# Editing an antibody against a ThiS family protein

The target is a ThiS family protein from Alphaproteobacteria, possibly one domain of a longer chain. Its site spans several strands, neighboring loops, a little helix and the C-terminal tail, mixing charged and hydrophobic side chains.

Target sequence: MVEVHLWSGLRSLAGGCEVVSVEARDTGEMLRALVRAHPELQAPIDAGVSVAIDGRVIASGLTEPIPEGAEVYLMQRLRGG

The binder is an antibody Fv, with each chain numbered sequentially rather than by an antibody scheme.

Starting design: VH: QVQLKESGPGLVAPSQSLSITCTVSGFSLTTRLINWVRQPPGKGLEWLGMIRGSGSASYNSALKSRLSISKDNSKSQVFLKMNSLHTDDTARYYCARNYHLALDYWGQGTTLTVSS VL: DIQMTQSPASLSASVGETVTITCRASGNIYDILAWYQQKQGKSPQLLVYYADSLEDGVPSRFSGSGSGTQYSLKINSLQPEDFGSYYCQHGYEMPWTFGGGTKLEIK

The two are predicted to dock like this:
Amino acid sequence: MVEVHLWSGLRSLAGGCEVVSVEARDTGEMLRALVRAHPELQAPIDAGVSVAIDGRVIASGLTEPIPEGAEVYLMQRLRGG
Amino acid sequence: QVQLKESGPGLVAPSQSLSITCTVSGFSLTTRLINWVRQPPGKGLEWLGMIRGSGSASYNSALKSRLSISKDNSKSQVFLKMNSLHTDDTARYYCARNYHLALDYWGQGTTLTVSS
Amino acid sequence: DIQMTQSPASLSASVGETVTITCRASGNIYDILAWYQQKQGKSPQLLVYYADSLEDGVPSRFSGSGSGTQYSLKINSLQPEDFGSYYCQHGYEMPWTFGGGTKLEIK
């Protein structure tokens, strides 16, 4: 079970939830589970989101492992400089 | 209600060790990261490190050889230990909770004075 | 390490004025930037995270902006309770670092 903290700009698409709990072992599973729980998250996820796990920003990819009990943040897409 | 409170020795001699306890309430240490930050008198803020829900810690590399962060989840306590103190370690020490890679709740801080 | 350069170091303004404080990062921090207010003798308080997201309970006269390496905190219609020190902080990579601070004095 992973508790995913949503940036304020995403919360309305998840029924106003600040935190969504999902079963996931990696970032790809997490994103798919978030959409299953809250289908309106599909659009921002398709447009691109960023993930932080346990205080570290994750560069890219859908295979980053999520340790049990990790503190996970779903944020808007990182913008280039 | 989220609260953090630091407690420490106040005054310590050089070359000795520091131990500061952060007691938290209103959330679980098993799922939230705690950070340590210090502020020398009249100066800015310095990040010292963090501890994760898993118990693994990361440290500011400038201080890593002297720092240890640990916790006791059942007591809702996080511990900062620092060895080989010198007068430059005089500061107010804070614990603070991670929120979107920022610090949303801070303790009141505890002052450490390192004086011979 | 990414260093944060904050300016100005001190600033005086009258109640009702608008002020802007800036931070420059030595490398791209991808909007992973926070702003804090610290009143004399008190702990810092989070104002803004993720460059422009206002923390709950913070008055709407505070706003954050910027991207890449350049970020700003704006305070509209300055109030007497806004005096104190302000710090920026990045959380993009470890170590997290803070700007040097801005002391805001109300005339």
């Amino acid at each position: 079970m992973v508790e995913v903290h949503l940036w304020s700009g995403l919360r309305s698409l998840a029924g106003g939830c600040e935190v969504v709990s999902v079963e996931a072992r990696d970032t790809g599973e997490m994103l798919r589970a978030l959409v299953r729980a809250h289908p309106e998250l599909q659009a921002p996820i398709d447009a691109g989101v960023s993930v932080a796990i346990d205080g570290r920003v994750i560069a890219s990819g859908l295979t980053e492992p999520i340790p049990e009990g990790a503190e996970v943040y779903l944020m808007q897409r990182l913008r280039g400089g | 209600q989220v609260q953090l409170k630091e407690s420490g020795p106040g005054l310590v001699a050089p070359s000795q060790s520091l131990s500061i306890t952060c007691t938290v309430s209103g959330f679980s240490l098993t799922t939230r990261l705690i950070n340590w930050v210090r502020q020398p008198p009249g100066k800015g803020l310095e990040w010292l490190g963090m501890i994760r829900g898993s118990g693994s810690a990361s440290y500011n590399s400038a201080l890593k050889s002297r720092l240890s962060i640990s916790k006791d989840n059942s007591k809702s306590q996080v511990f900062l230990k620092m060895n080989s103190l010198h007068t430059d370690d005089t500061a107010r020490y804070y614990c603070a909770r991670n929120y979107h890679l920022a610090l949303d709740y801070w303790g009141q801080g505890t002052t450490l004075t390192v004086s011979s | 390490d990414i260093q944060m350069t904050q300016s100005p170091a001190s600033l005086s303004a009258s109640v009702g004025e608008t002020v802007t404080i800036t931070c420059r990062a030595s490398g791209n921090i991808y909007d992973i930037l926070a702003w804090y207010q610290q009143k004399q003798g008190k702990s810092p308080q989070l104002l803004v995270y993720y460059a422009d997201s206002l923390e709950d309970g913070v008055p709407s006269r505070f706003s954050g902006s910027g991207s890449g390496t350049q970020y700003s905190l704006k305070i509209n219609s300055l109030q007497p309770e806004d005096f104190g020190s302000y710090y920026c902080q990045h959380g993009y990579e470890m170590p997290w670092t803070f700007g040097g601070g801005t002391k805001l004095e109300i005339k």

All structures and outcomes here are computed, and none has been measured. Each round edits the baseline, the best design so far.

## 1. What does heavy-chain Leu33Asn do?

Leu33, in CDR-H1, packs against the target's Asp54 and Glu71, and its backbone hydrogen-bonds to Glu71.

Result: Predicted binding is far weaker, and the baseline stays. No reliable pose emerges, so the new contacts are unknown. Small, polar asparagine may be unable to replace leucine's packing.

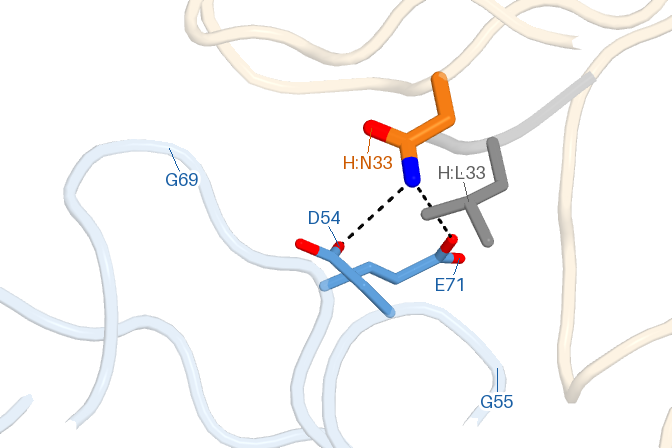
Heavy-chain Leu33Asn near target Asp54, Gly55, Gly69 and Glu71, with the old side chain gray, the new one orange and the target blue. Here and below, any dashes link polar atoms that lie close in one sampled model; some don't hold up in repeat predictions, and the text doesn't count them.

## 2. How do heavy-chain Ser58Asp and light-chain Asp52Asn fare together?

Ser58, in CDR-H2, hydrogen-bonds to the target's Arg56. Asp52, in CDR-L2, has no steady target contact.

Result: The pair is predicted to strengthen binding and becomes the baseline. Asp58 forms a salt bridge with Arg56, while Asn52 makes no lasting contact. Light-chain Tyr30 gains packing on target Arg79, and light-chain Tyr50 loses its hydrogen bond to the target's Gln76 backbone. Charge pairing is a plausible explanation, but neither edit is tested alone.

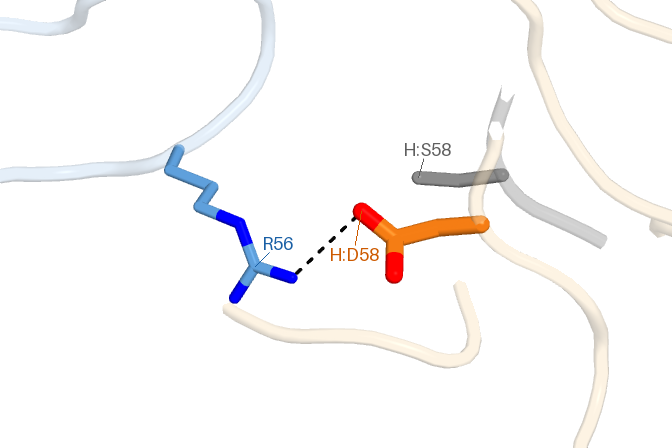
Heavy-chain Ser58Asp beside target Arg56.

## 3. What happens with light-chain Gly91Phe?

Gly91, in CDR-L3, only grazes the target's Val57.

Result: The design ranks far worse, has no dependable pose and is dropped. A large ring may not fit here, or the loop may need glycine's flexibility.

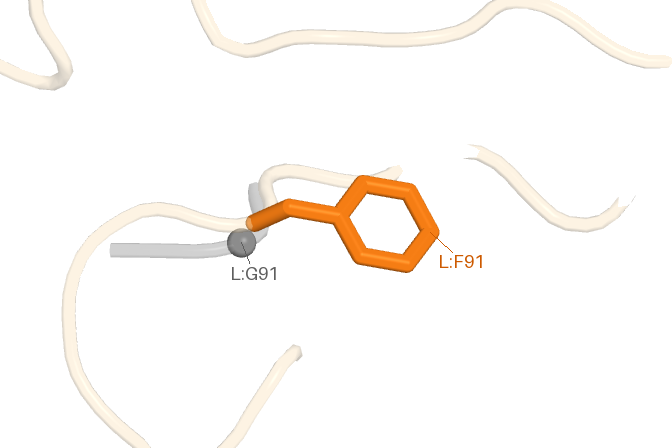
Close-up of light-chain Gly91Phe.

## 4. What comes of light-chain Tyr49Arg?

Tyr49, a framework residue, hydrogen-bonds to the target's Arg11.

Result: Predicted binding is about the same, so Tyr49 stays. Arg49 packs on target Trp7 instead, and heavy-chain Tyr99 picks up contacts with target His5 and Glu18. Heavy-chain Leu33 and Asn98 lose their hydrogen bonds to target Glu71, and heavy-chain Met50 leaves target Gly55. These gains and losses may cancel.

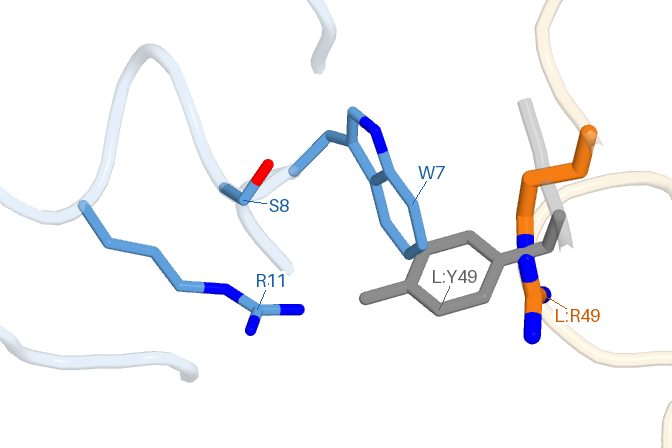
Light-chain Tyr49Arg with target Trp7, Ser8 and Arg11.

## 5. How does heavy-chain Ile34Val compare?

Ile34, in CDR-H1, makes no consistent contact with the target.

Result: The predicted effect is neutral, and the baseline stands. Val34 also stays out of contact. Light-chain Tyr50 regains its bond to the target's Gln76 backbone, while light-chain Tyr30 leaves target Arg79. Trimming a methyl group here seems to matter little.

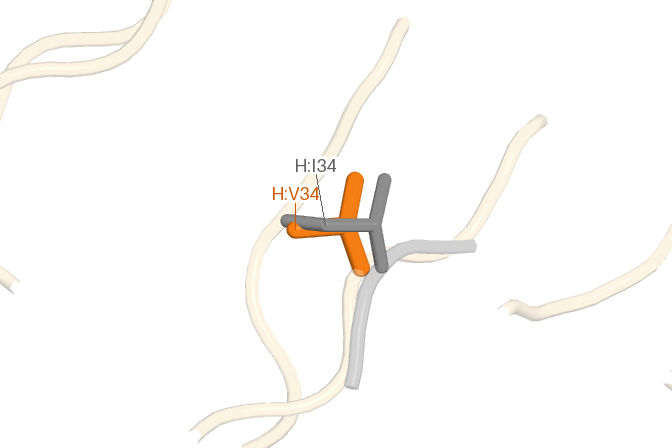
Close-up of heavy-chain Ile34Val.

## 6. What does heavy-chain Leu33Phe do?

Leu33 still rests on the target's Asp54 and Glu71, with a backbone hydrogen bond to the latter.

Result: This edit is predicted to destabilize the complex greatly and is set aside. Phe33 keeps the Glu71 contacts but packs on target Gly55 in place of Asp54, and heavy-chain Met50 loses Gly55. Light-chain Tyr50 gains contacts with target Gln76. Since asparagine also fares badly, the position probably needs leucine's shape as well as its hydrophobicity.

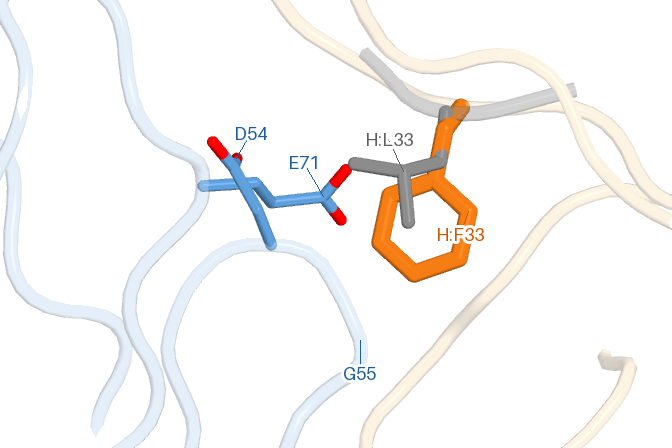
Heavy-chain Leu33Phe with target Asp54, Gly55 and Glu71.

## 7. How does heavy-chain Arg32Tyr fare?

Arg32, in CDR-H1, forms a salt bridge with the target's Glu71.

Result: Predicted binding is weaker, so Arg32 remains. Tyr32 packs on target His5, but the salt bridge is gone, as is light-chain Tyr30's contact with target Arg79. Ring packing apparently cannot make up for the missing charge.

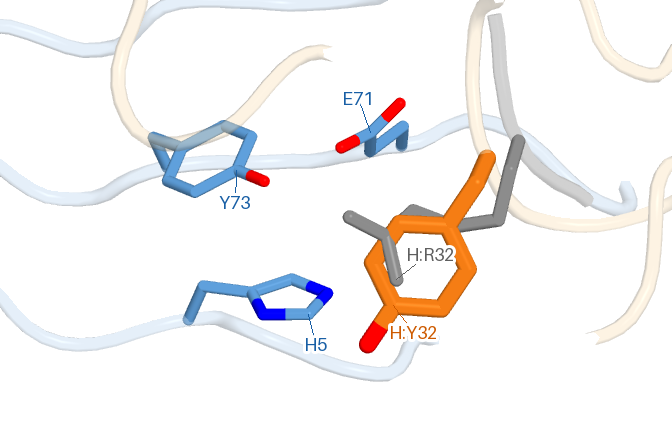
Heavy-chain Arg32Tyr with target His5, Glu71 and Tyr73.

## 8. What happens with light-chain Tyr50Glu?

Tyr50, in CDR-L2, packs on the target's Trp7 and Met75 and hydrogen-bonds to the backbone of its Arg77.

Result: The design ranks better and becomes the baseline. Glu50 gives up Trp7 and Arg77, still packs on Met75, and hydrogen-bonds to both the side chain and backbone of target Gln76. Light-chain Asn52 now bonds to Gln76 too. Heavy-chain Asn98 and His100 gain hydrogen bonds to target Tyr73 and Leu6, respectively, while light-chain Tyr92 leaves target Val57. The slimmer, more polar side chain may let both chains settle into better hydrogen-bonding positions.

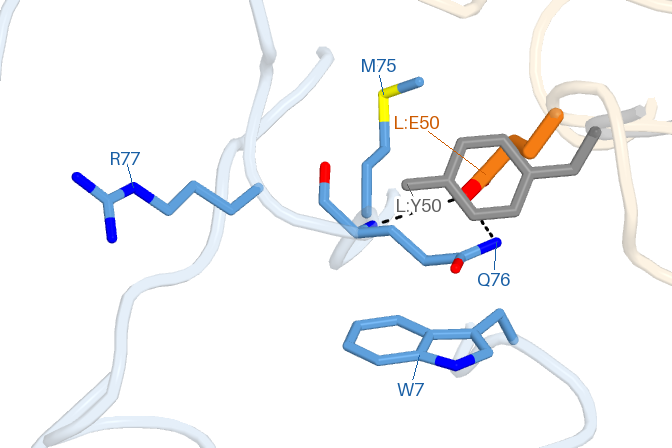
Light-chain Tyr50Glu with target Trp7, Met75, Gln76 and Arg77.

## 9. What comes of heavy-chain His100Phe?

His100, in CDR-H3, packs on the target's Trp7 and Tyr73 and hydrogen-bonds to its Leu6 backbone.

Result: The edit is predicted to stabilize the complex and is carried forward. Phe100 cannot make that hydrogen bond, but it packs against target His5, Leu6, Trp7, Tyr73 and Met75. Light-chain Tyr30 and Ile32 lose contact with target Gly80 and Leu78, respectively. This largely aromatic and hydrophobic patch probably suits a nonpolar ring better than a polar one.

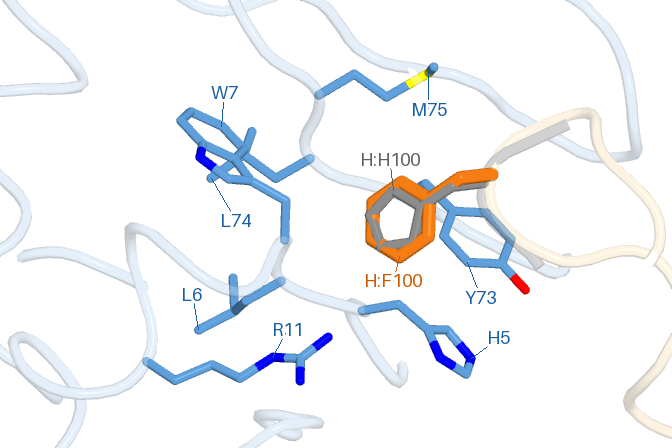
Heavy-chain His100Phe among target His5, Leu6, Trp7, Tyr73 and Met75.

## 10. How do heavy-chain Tyr99Ala and light-chain Glu55Ala fare together?

Tyr99, in CDR-H3, hydrogen-bonds to the target's Arg11. Glu55, in CDR-L2, has no steady target partner.

Result: Predicted binding is essentially unchanged, and neither edit is kept. Ala99 just brushes target Tyr73, Ala55 has no lasting contact, and light-chain Tyr30 regains target Gly80. The Arg11 bond may be dispensable, although paired edits can mask each other.

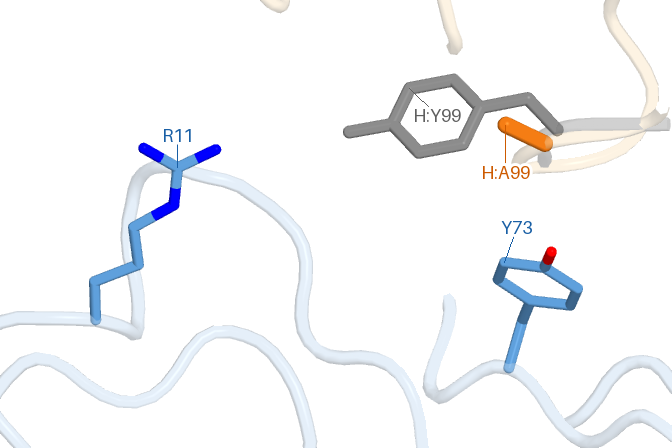
Heavy-chain Tyr99Ala, paired here with a light-chain edit, near target Arg11 and Tyr73.

## 11. What does heavy-chain Tyr99Ala do alone?

This round replaces Tyr99, the partner of target Arg11, while leaving light-chain Glu55 in place.

Result: The design ranks about level with the baseline, which stays. Ala99 again only skims target Tyr73. With no second edit to compensate, this suggests the Arg11 bond adds little.

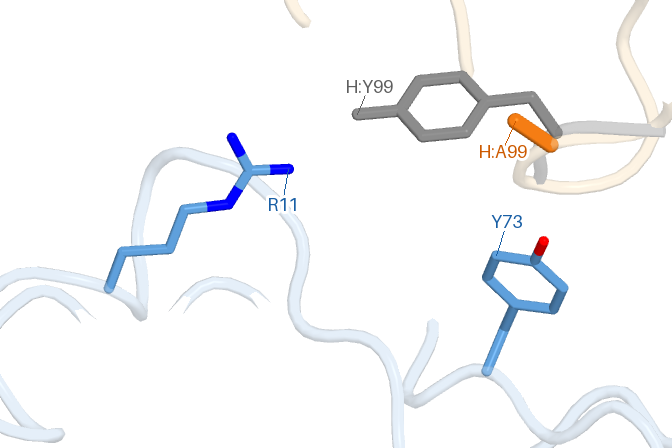
Heavy-chain Tyr99Ala near target Arg11 and Tyr73.

## 12. How does heavy-chain Ala57Thr compare?

Ala57, in CDR-H2, holds no steady contact with the target.

Result: The predicted effect is negligible, and the edit is not kept. Light-chain Ile32 regains packing on target Leu78, but Thr57 finds no regular partner, which probably explains why its hydroxyl makes little difference.

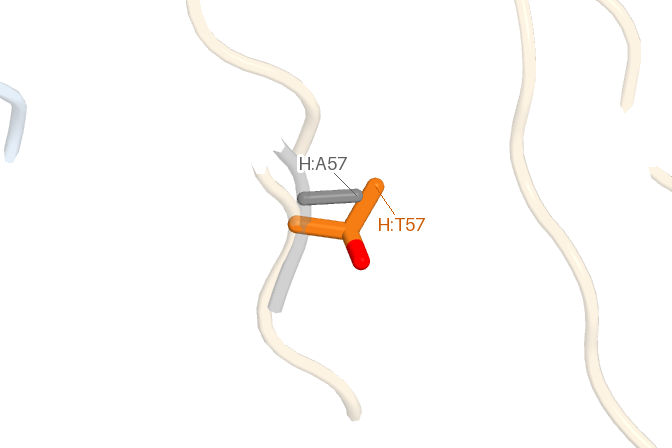
Close-up of heavy-chain Ala57Thr.

## 13. What happens with heavy-chain Arg52Gly?

Arg52, in CDR-H2, packs on the target's Asp54 and hydrogen-bonds to its backbone. It also lies close to the like-charged target Arg56.

Result: The edit is predicted to weaken binding sharply and is discarded. Gly52 makes no steady contact, and light-chain Asn52 and Ser53 lose their hydrogen bonds to target Gln76. Arginine's hold on Asp54 seems to outweigh any repulsion, though glycine may also loosen the loop.

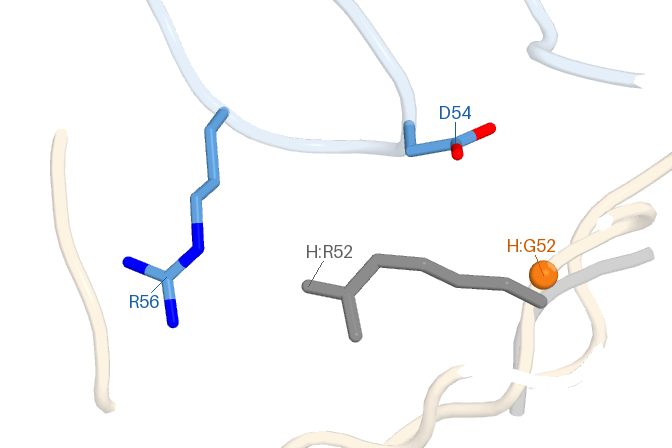
Heavy-chain Arg52Gly with target Asp54 and Arg56.

## 14. What comes of light-chain Asp31Asn?

Asp31, in CDR-L1, makes only glancing contact with the target's Arg79.

Result: Predicted binding holds about level, leaving the baseline in place. Asn31 has no steady contact. The aspartate was probably too loosely engaged with Arg79 for its charge to count.

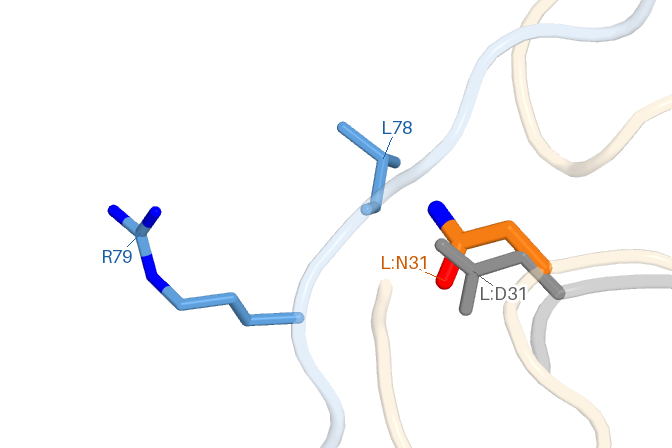
Light-chain Asp31Asn near target Leu78 and Arg79.

## 15. How do heavy-chain Asp58Ser and light-chain Asn52Lys fare together?

Asp58 forms a salt bridge with the target's Arg56, and Asn52 hydrogen-bonds to its Gln76.

Result: The pair ranks worse and is dropped. Ser58 manages only a hydrogen bond to Arg56, Lys52 has no steady contact, and light-chain Ser53 also loses Gln76. Light-chain Asp56 is no longer close to the like-charged target Glu18. The lost salt bridge, the lost Gln76 bonds or both could explain the decline.

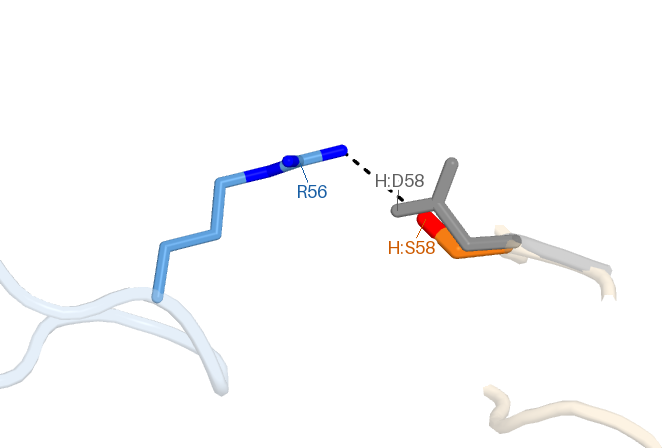
Heavy-chain Asp58Ser beside target Arg56.

## 16. What does heavy-chain Arg32Ser do?

In this baseline, Arg32 packs on the target's Glu71, forms a salt bridge with it and hydrogen-bonds to target Tyr73.

Result: The predicted effect is strongly negative, so Arg32 stays. Ser32 scarcely reaches Glu71, and heavy-chain Leu33 loses its backbone bond to that residue. Both replacements remove the positive charge. Serine also lacks tyrosine's bulk for packing, which may explain its larger drop.

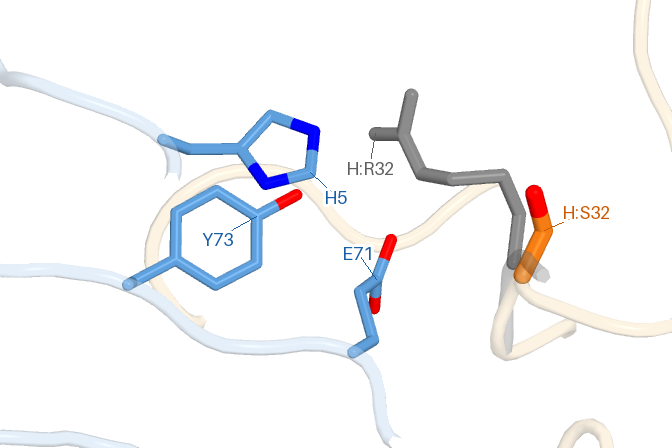
Heavy-chain Arg32Ser with target His5, Glu71 and Tyr73.

## 17. How does heavy-chain Tyr99Leu compare?

Tyr99 still makes its hydrogen bond to the target's Arg11.

Result: Predicted binding is weaker, and the edit is not kept. Leu99 only brushes target Tyr73, while light-chain Glu50 loses its packing on target Gln76 and light-chain Ser53 its hydrogen bond there. Losing Arg11 cannot be the whole reason, since alanine loses it without penalty. Leucine's branched shape may shift the interface, but the contacts do not settle this.

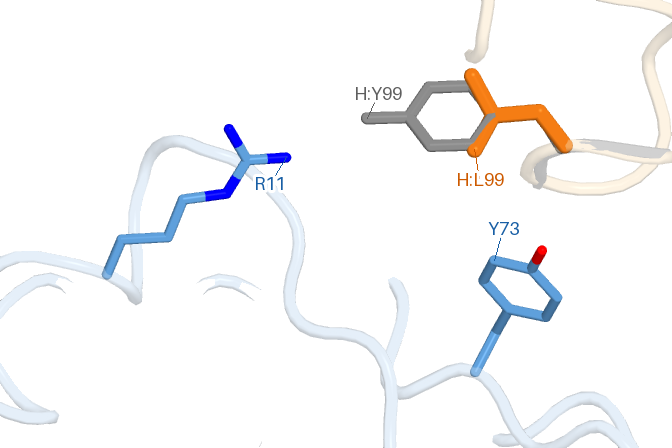
Heavy-chain Tyr99Leu near target Arg11 and Tyr73.

## The best design

The best design comes from round 9 and carries heavy-chain Ser58Asp and His100Phe with light-chain Tyr50Glu and Asp52Asn. It ranks far better than the start, and its interface is predicted with confidence.

Final design: VH: QVQLKESGPGLVAPSQSLSITCTVSGFSLTTRLINWVRQPPGKGLEWLGMIRGSGSADYNSALKSRLSISKDNSKSQVFLKMNSLHTDDTARYYCARNYFLALDYWGQGTTLTVSS VL: DIQMTQSPASLSASVGETVTITCRASGNIYDILAWYQQKQGKSPQLLVYEANSLEDGVPSRFSGSGSGTQYSLKINSLQPEDFGSYYCQHGYEMPWTFGGGTKLEIK

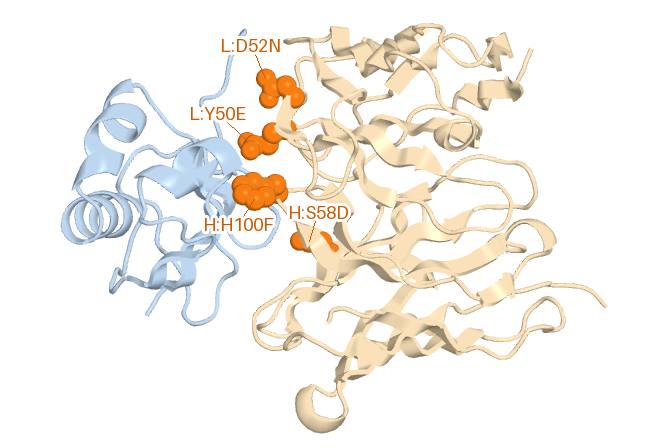
The whole final complex, with the target pale blue, the binder pale orange and the side chains that differ from the start as orange spheres.

## What this target wants from a binder

The predictions favor a nonpolar aromatic ring at heavy-chain position 100, against the target patch around Trp7, Tyr73 and Met75. Around target Glu71 and Asp54, they favor keeping heavy-chain Arg32 for its salt bridge, Leu33 for its fit and Arg52 for its packing and hydrogen bond.

Target Gln76 appears to want polar partners, supplied by light-chain Glu50, Asn52 and Ser53. An acidic side chain at heavy-chain position 58 complements target Arg56, although Asp58 and Asn52 are only ever changed together, so their separate contributions are unknown.

The models argue against removing either heavy-chain arginine, putting asparagine or phenylalanine in place of heavy-chain Leu33, or placing a bulky ring at light-chain Gly91. Heavy-chain position 99 tolerates alanine but is predicted to do worse with leucine. Conservative edits at positions with little or no target contact make little predicted difference.